Designing a minibinder for a Nitrosomonas F5/8 type C domain

How can a small helical protein cover a surface where aromatic rings lie among acids and bases, without stranding charges away from water? That is the problem posed by this site, a patch of strands and loops on an F5/8 type C domain-containing protein from Nitrosomonas.

Target sequence: MANNVEIGISWKCKCDLDLYARAVPKAQVLYYAEPLSEHGQYWKDYRDAPDATKGYETISFNVPLDLKTLLIAINFYEGDAPQGVSGEIHLSVDGQVYASAFQIKATKGNQGKDIVGTVNSGRSTTHSILIDPLHIVGLK

Starting binder, 93 residues: DEADKLGDEAYEVLIEGLANVYDPEVDSTDFFQAQLPLNRKMYNLRQKYAGKSYEEKAAAYEQFMEDNFKELEDSMTPEQKARFDELMERLRQ

Co-folded model of the target and the binder:
């Protein structure tokens, strides 16, 4: 059980990626369209999209949660990436920071259709990947 | 809520300033670590003032933003400073 968990992603392409997280099964998924819940907050990705060659997004959980129930997903929303999108994900667990790489193999964004449903399914797709927080912290 | 929207916009300018100090592409870990306390303070402020009047929220946002702006203003572009000042003026109205 962690008292504070923060998630950040960064990437290096003219691509729009979106971060999603759900604290426990059936909880509200935090993301750009529903950025605030009783568990935490999604922080708006700044970057001027027309000329951005990099991006970042974060989600903060400020209530106790269990990494075993935490669901994290990244979706490739918009852009062209002939070789897919590579990036970094950071996880802060009670102040201890962990990092890992991620890759999305899709070469074009999916325009965000029905992503919350896909995230809640617990299954990766070509455009939406799940990140296991236990792998990031080295417990799996 | 209009105070929350202005607060969010001002926060975004602060994060732009932070990105001038720690480049998210090159210093991704440092950038991530530096924004954590800002995110935490902003979330706590929003929760503390949920349901309060515009005037109460605006005063809280102004104080938070000014305190953090002073640490970042030397790294901001003139355009970022101008937008921050505009948002602060709107909060005061």

All structures and outcomes here are computed, and none is confirmed by experiment. Each trial mutates the best binder so far, called the template.

1. Problem: In binder helix 2, L36 rests on target E6 and N39 on target W43. Does L36->Y/N39->Q strengthen, weaken or preserve binding? Solution: It weakens it greatly, by this prediction, and the template stays. No reliable pose emerges. The larger side chains may crowd the interface, though neither is tested alone.

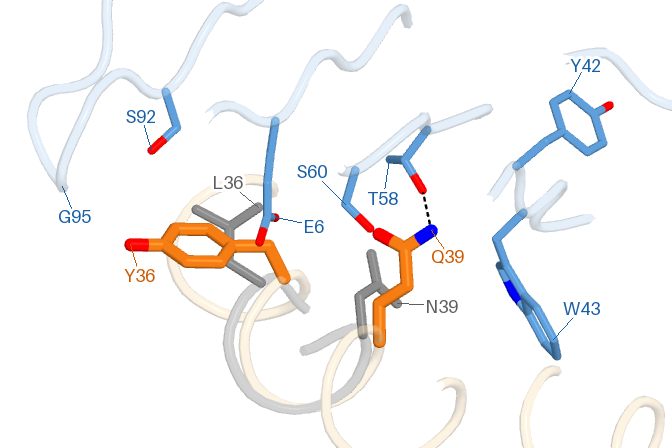
L36->Y/N39->Q near target E6 and W43, with old side chains gray, new ones orange and target residues blue. These views use one predicted model apiece and draw its polar contacts as dashes; some don't hold up in repeat predictions, and the text doesn't count them.

2. Problem: In helix 2, F32 lies across target strand residues E6, I7, G8, H90, L91, S92 and V97, while M42 touches target W43. How would F32->W/M42->L fare? Solution: Likely far worse than the template. The binder cannot be placed with confidence. Tryptophan may be too bulky here, or leucine may lack methionine's reach.

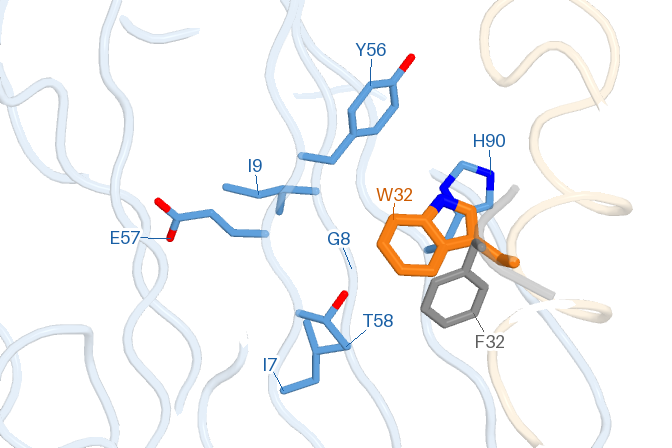
F32->W near target G8, Y56 and H90.

3. Problem: E12, in helix 1, only grazes target K44. What is the expected outcome of E12->S? Solution: Likely improved binding, so this becomes the template. Serine also just grazes K44. The binder's P24 backbone gains a hydrogen bond to target S10, while Q35 loses its packing against target T58 and R40 its salt bridge to target E6. Removing an acid near target D45 may ease repulsion.

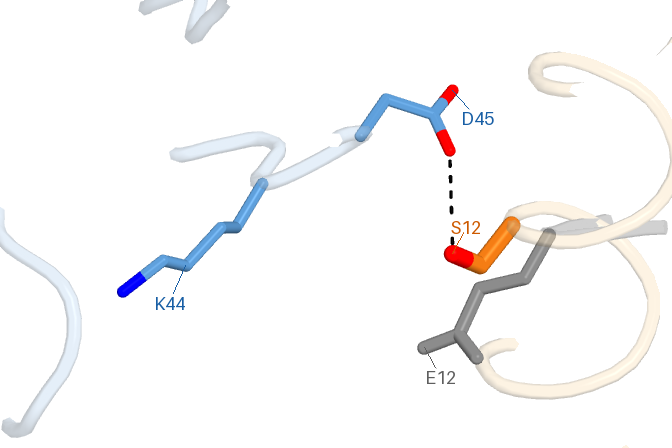
E12->S beside target K44 and D45.

4. Problem: In helix 2, Q33 contacts target V97 and R46 contacts target L36. After Q33->R/R46->E, does predicted binding rise, fall or stay level? Solution: It falls sharply, and both mutations are dropped. With no dependable pose, contacts cannot show which charge change matters.

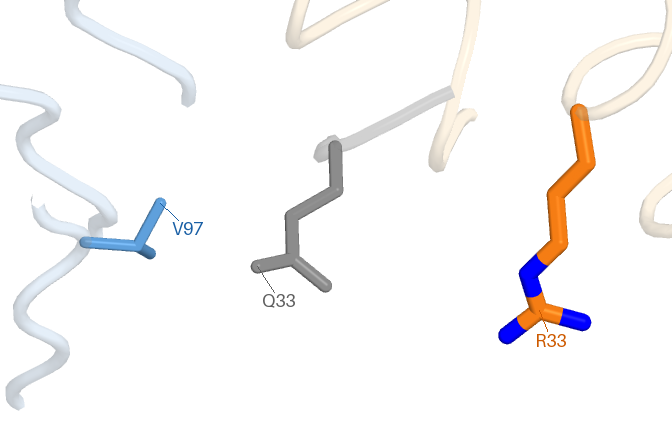
Q33->R near target V97, with the variant laid onto the template's pose.

5. Problem: A19, in helix 1, brushes target Y56, and E62, in helix 3, has no lasting target contact. Keep, cut or indifferent: A19->R/E62->R? Solution: Cut; predicted binding worsens. R19 forms a salt bridge with target D45 but presses against the like-charged target R47. Binder I15 and P24 leave target Y56, and the bond to target S10 goes. These costs may outweigh the new ion pair.

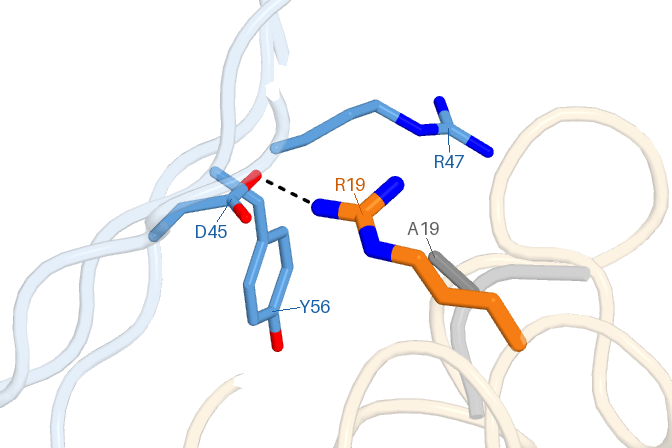
A19->R among target D45, R47 and Y56.

6. Problem: Binder S12 lightly touches target K44. Does S12->D strengthen, weaken or preserve binding? Solution: It weakens it, by this prediction, so serine stays. D12 finds no steady partner. Binder I15 and P24 trade target Y56 for Y46, and the bond to target S10 disappears. Both acids trail serine, suggesting that negative charge suits this position poorly.

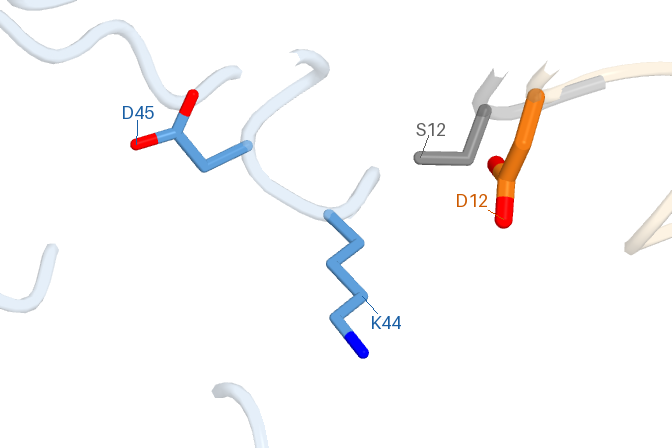
S12->D beside target K44 and D45.

7. Problem: In helix 2, Q35 hydrogen-bonds to target T58, and L36 lies against target E6 and S92. How would Q35->Y/L36->V fare? Solution: Likely far worse than the template. No credible pose is found. Tyrosine may disrupt the hydrogen bond, and valine is shorter and less suited to helices, but their effects cannot be separated.

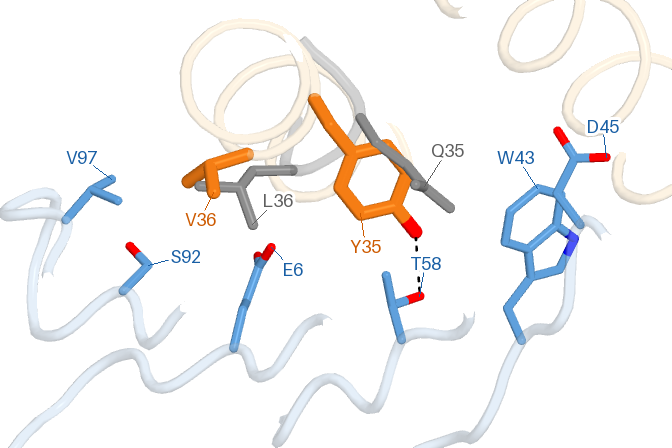
Q35->Y/L36->V near target E6, T58 and S92.

8. Problem: In helix 2, S28 hydrogen-bonds to target E88 and R40 to target N4. What is the expected outcome of S28->N/R40->H? Solution: Likely severely impaired binding, so the template stands. The pose becomes uncertain. Hydrogen bonds depend on distance and angle, and either replacement might miss its partner.

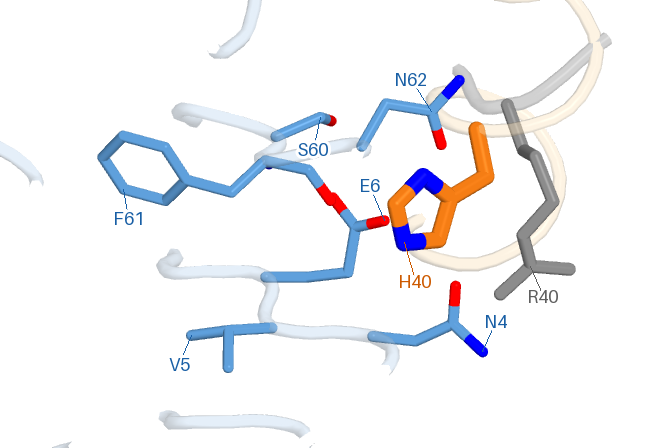
R40->H near target N4, E6 and N62.

9. Problem: E16, in helix 1, skims target Y46, R47 and Y56. After E16->Y, which way does predicted binding go? Solution: Down, so glutamate stays. The tyrosine lies against target Y46 and R47 and hydrogen-bonds to the backbone of target R47 and D48. However, the binder's bonds from P24 to target S10 and from Q35 to target T58 vanish. Accommodating the ring may cost more than it gains.

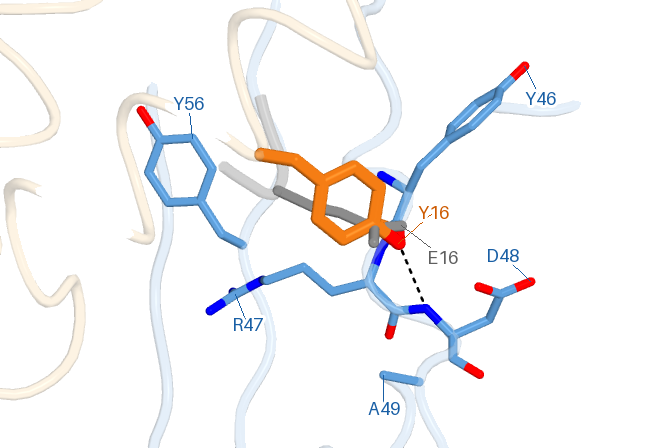
E16->Y beside target Y46, R47 and D48.

10. Problem: Y11, in helix 1, rests on target W43, and E25, in the following loop, on target K12 and K54. Keep, cut or indifferent: Y11->R/E25->T? Solution: Keep; predicted binding improves greatly, and both mutations join S12 in the template. R11 still contacts W43, possibly through a cation-pi interaction, while T25 retains the lysines and adds target W11. Binder E9 now touches target Y46, S12 hydrogen-bonds to that residue's backbone, and the backbone of binder T29 bonds to target H90. This trial alone cannot divide the credit.

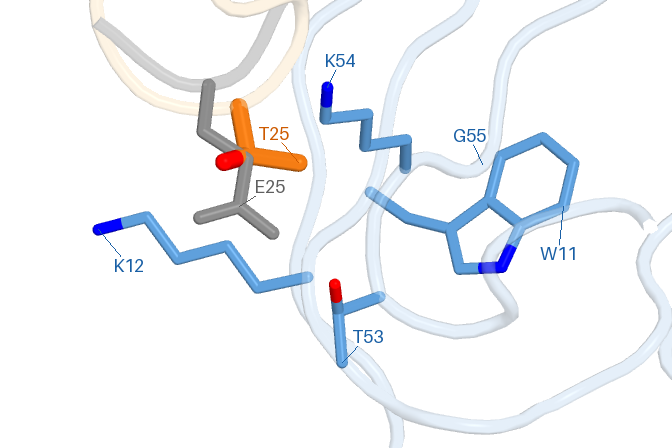
E25->T among target W11, K12 and K54.

11. Problem: Binder T25 nestles against target W11, K12 and K54. Does T25->Q strengthen, weaken or preserve binding? Solution: It roughly preserves it, by this prediction, and the template keeps threonine. Glutamine touches target K12 and hydrogen-bonds to the backbone of target W11, perhaps offsetting the packing it gives up.

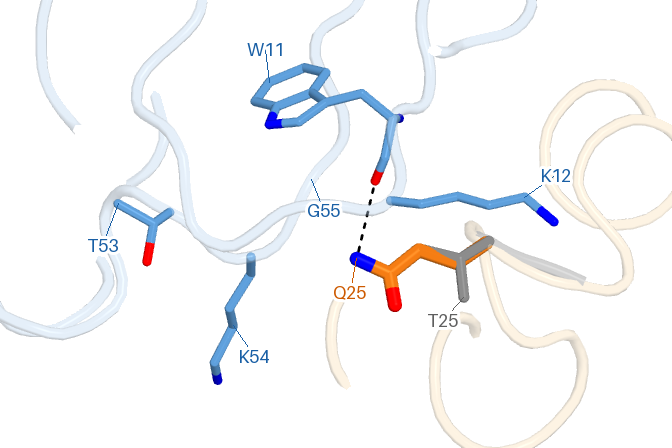
T25->Q among target W11, K12 and K54.

12. Problem: Binder F32 covers the strands around target G8 and H90, and R83, in helix 4, hydrogen-bonds to the backbone of target Y46. How would F32->Y/R83->K fare? Solution: Likely far worse than the template. The pose shifts, Y32 touches only target E6, and K83 has no steady partner. Binder R11 also leaves target W43. Burying a hydroxyl may be costly, though the shorter lysine could contribute.

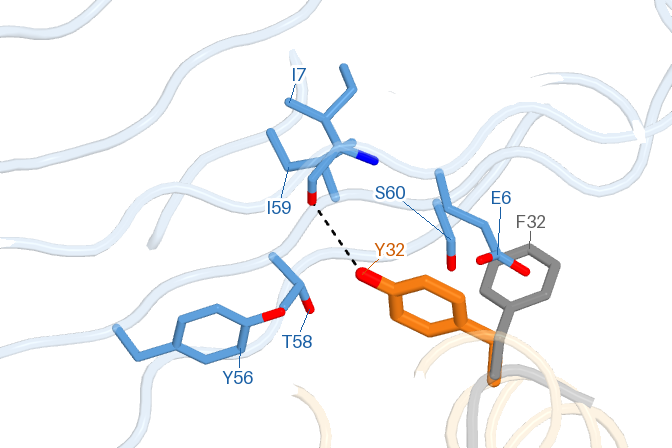
F32->Y near target E6, Y56 and T58, with the old binder laid onto the new pose.

13. Problem: Binder L36 sits against target E6 and S92. What is the expected outcome of L36->N? Solution: Likely severely impaired binding, so leucine stays. No trustworthy pose remains. Asparagine is only somewhat smaller but is polar, suggesting that this spot needs nonpolar packing despite its polar neighbors.

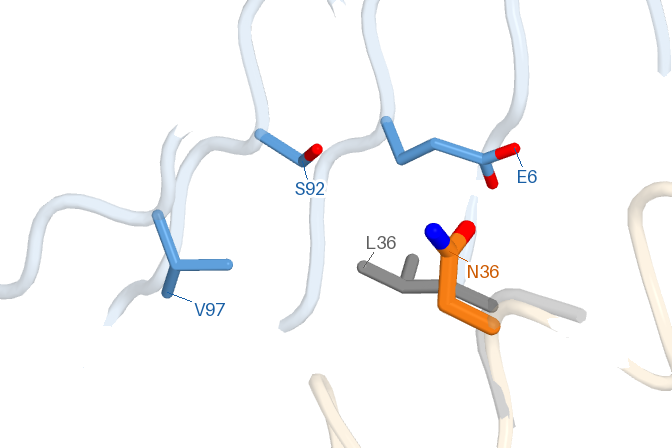
L36->N near target E6, S92 and V97, with the variant laid onto the template's pose.

14. Problem: Binder R11 leans on target W43. After R11->Y, does predicted binding rise, fall or stay level? Solution: It falls, and arginine stays. Tyrosine also contacts W43, but binder S12 loses its bond to the backbone of target Y46. This reversal isolates a contribution from arginine, which may help seat helix 1.

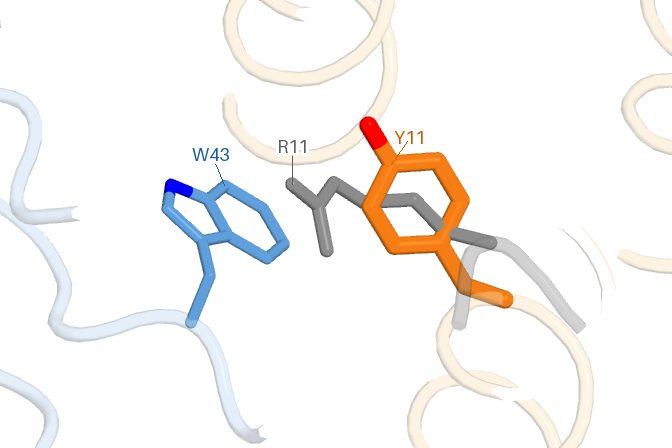
R11->Y beside target W43.

15. Problem: Y43, in helix 2, touches target N62. Keep, cut or indifferent: Y43->T? Solution: Cut; predicted binding worsens. Threonine still reaches N62, and binder R11 and R40 gain salt bridges to target D45 and E6, respectively. Yet binder E9 and S12 lose hold of target Y46, so the large ring may help orient the whole binder.

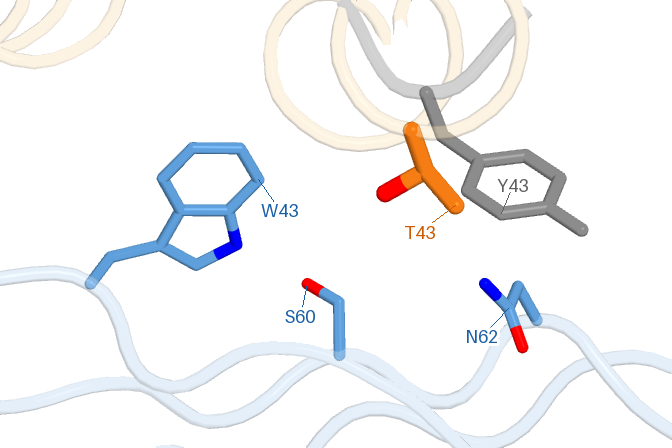
Y43->T near target W43, S60 and N62.

16. Problem: N20, in helix 1, has no lasting target contact, while F32 spans the strands around target G8 and H90. Does N20->W/F32->Y strengthen, weaken or preserve binding? Solution: It weakens it greatly, by this prediction, and the template stays. W20 finds no steady partner. Y32 keeps G8 and H90 and hydrogen-bonds to the backbone of target I9, but loses the rest of phenylalanine's packing. The hydroxyl is again a plausible cause, though it is never tested alone.

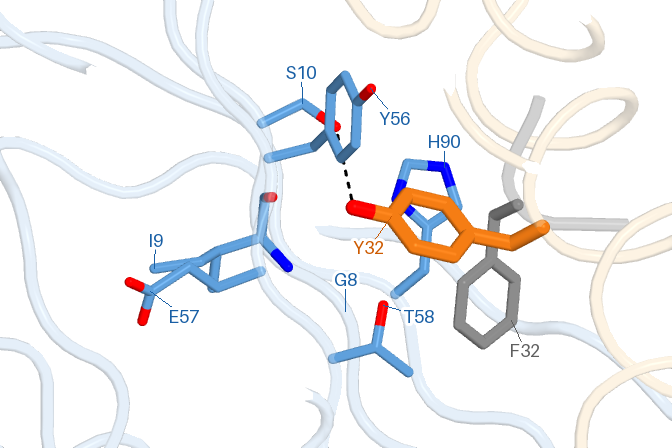
F32->Y near target G8, I9 and H90.

The best design comes from trial 10 and carries Y11->R/E12->S/E25->T. It is predicted to bind far better than the start, with a confidently modelled interface.

Final sequence: DEADKLGDEARSVLIEGLANVYDPTVDSTDFFQAQLPLNRKMYNLRQKYAGKSYEEKAAAYEQFMEDNFKELEDSMTPEQKARFDELMERLRQ

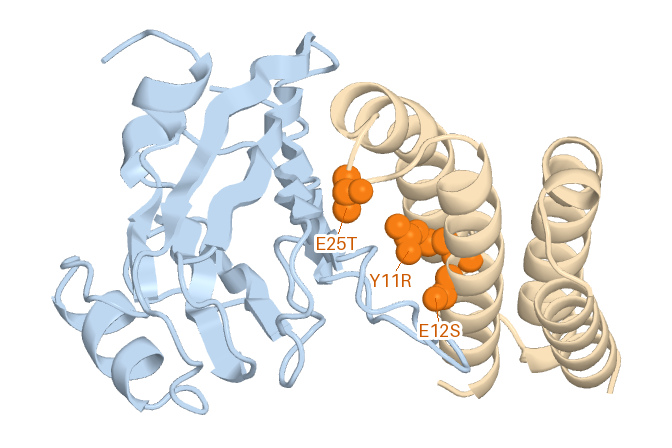
The final complex, with the target pale blue, the binder pale orange and the side chains of Y11->R/E12->S/E25->T as orange spheres.

Against the target's strands, the predictions favor nonpolar packing from binder F32 and L36, flanked by hydrogen bonds from S28, T29 and Q35 to target E88, H90 and T58. Of these positions, only L36 is tested alone. Further along helix 2, tyrosine is preferred to threonine at position 43.

Against the target's loops, they favor arginine at binder position 11 on target W43, a small neutral serine at 12 beside target Y46, and threonine or glutamine at 25. They disfavor an acid at 12, asparagine at 36, tyrosine at 16 and, on the evidence of paired mutations, arginine at 19 or a larger, more polar ring at 32. In these models, a new hydrogen bond or salt bridge seldom pays when it displaces existing contacts.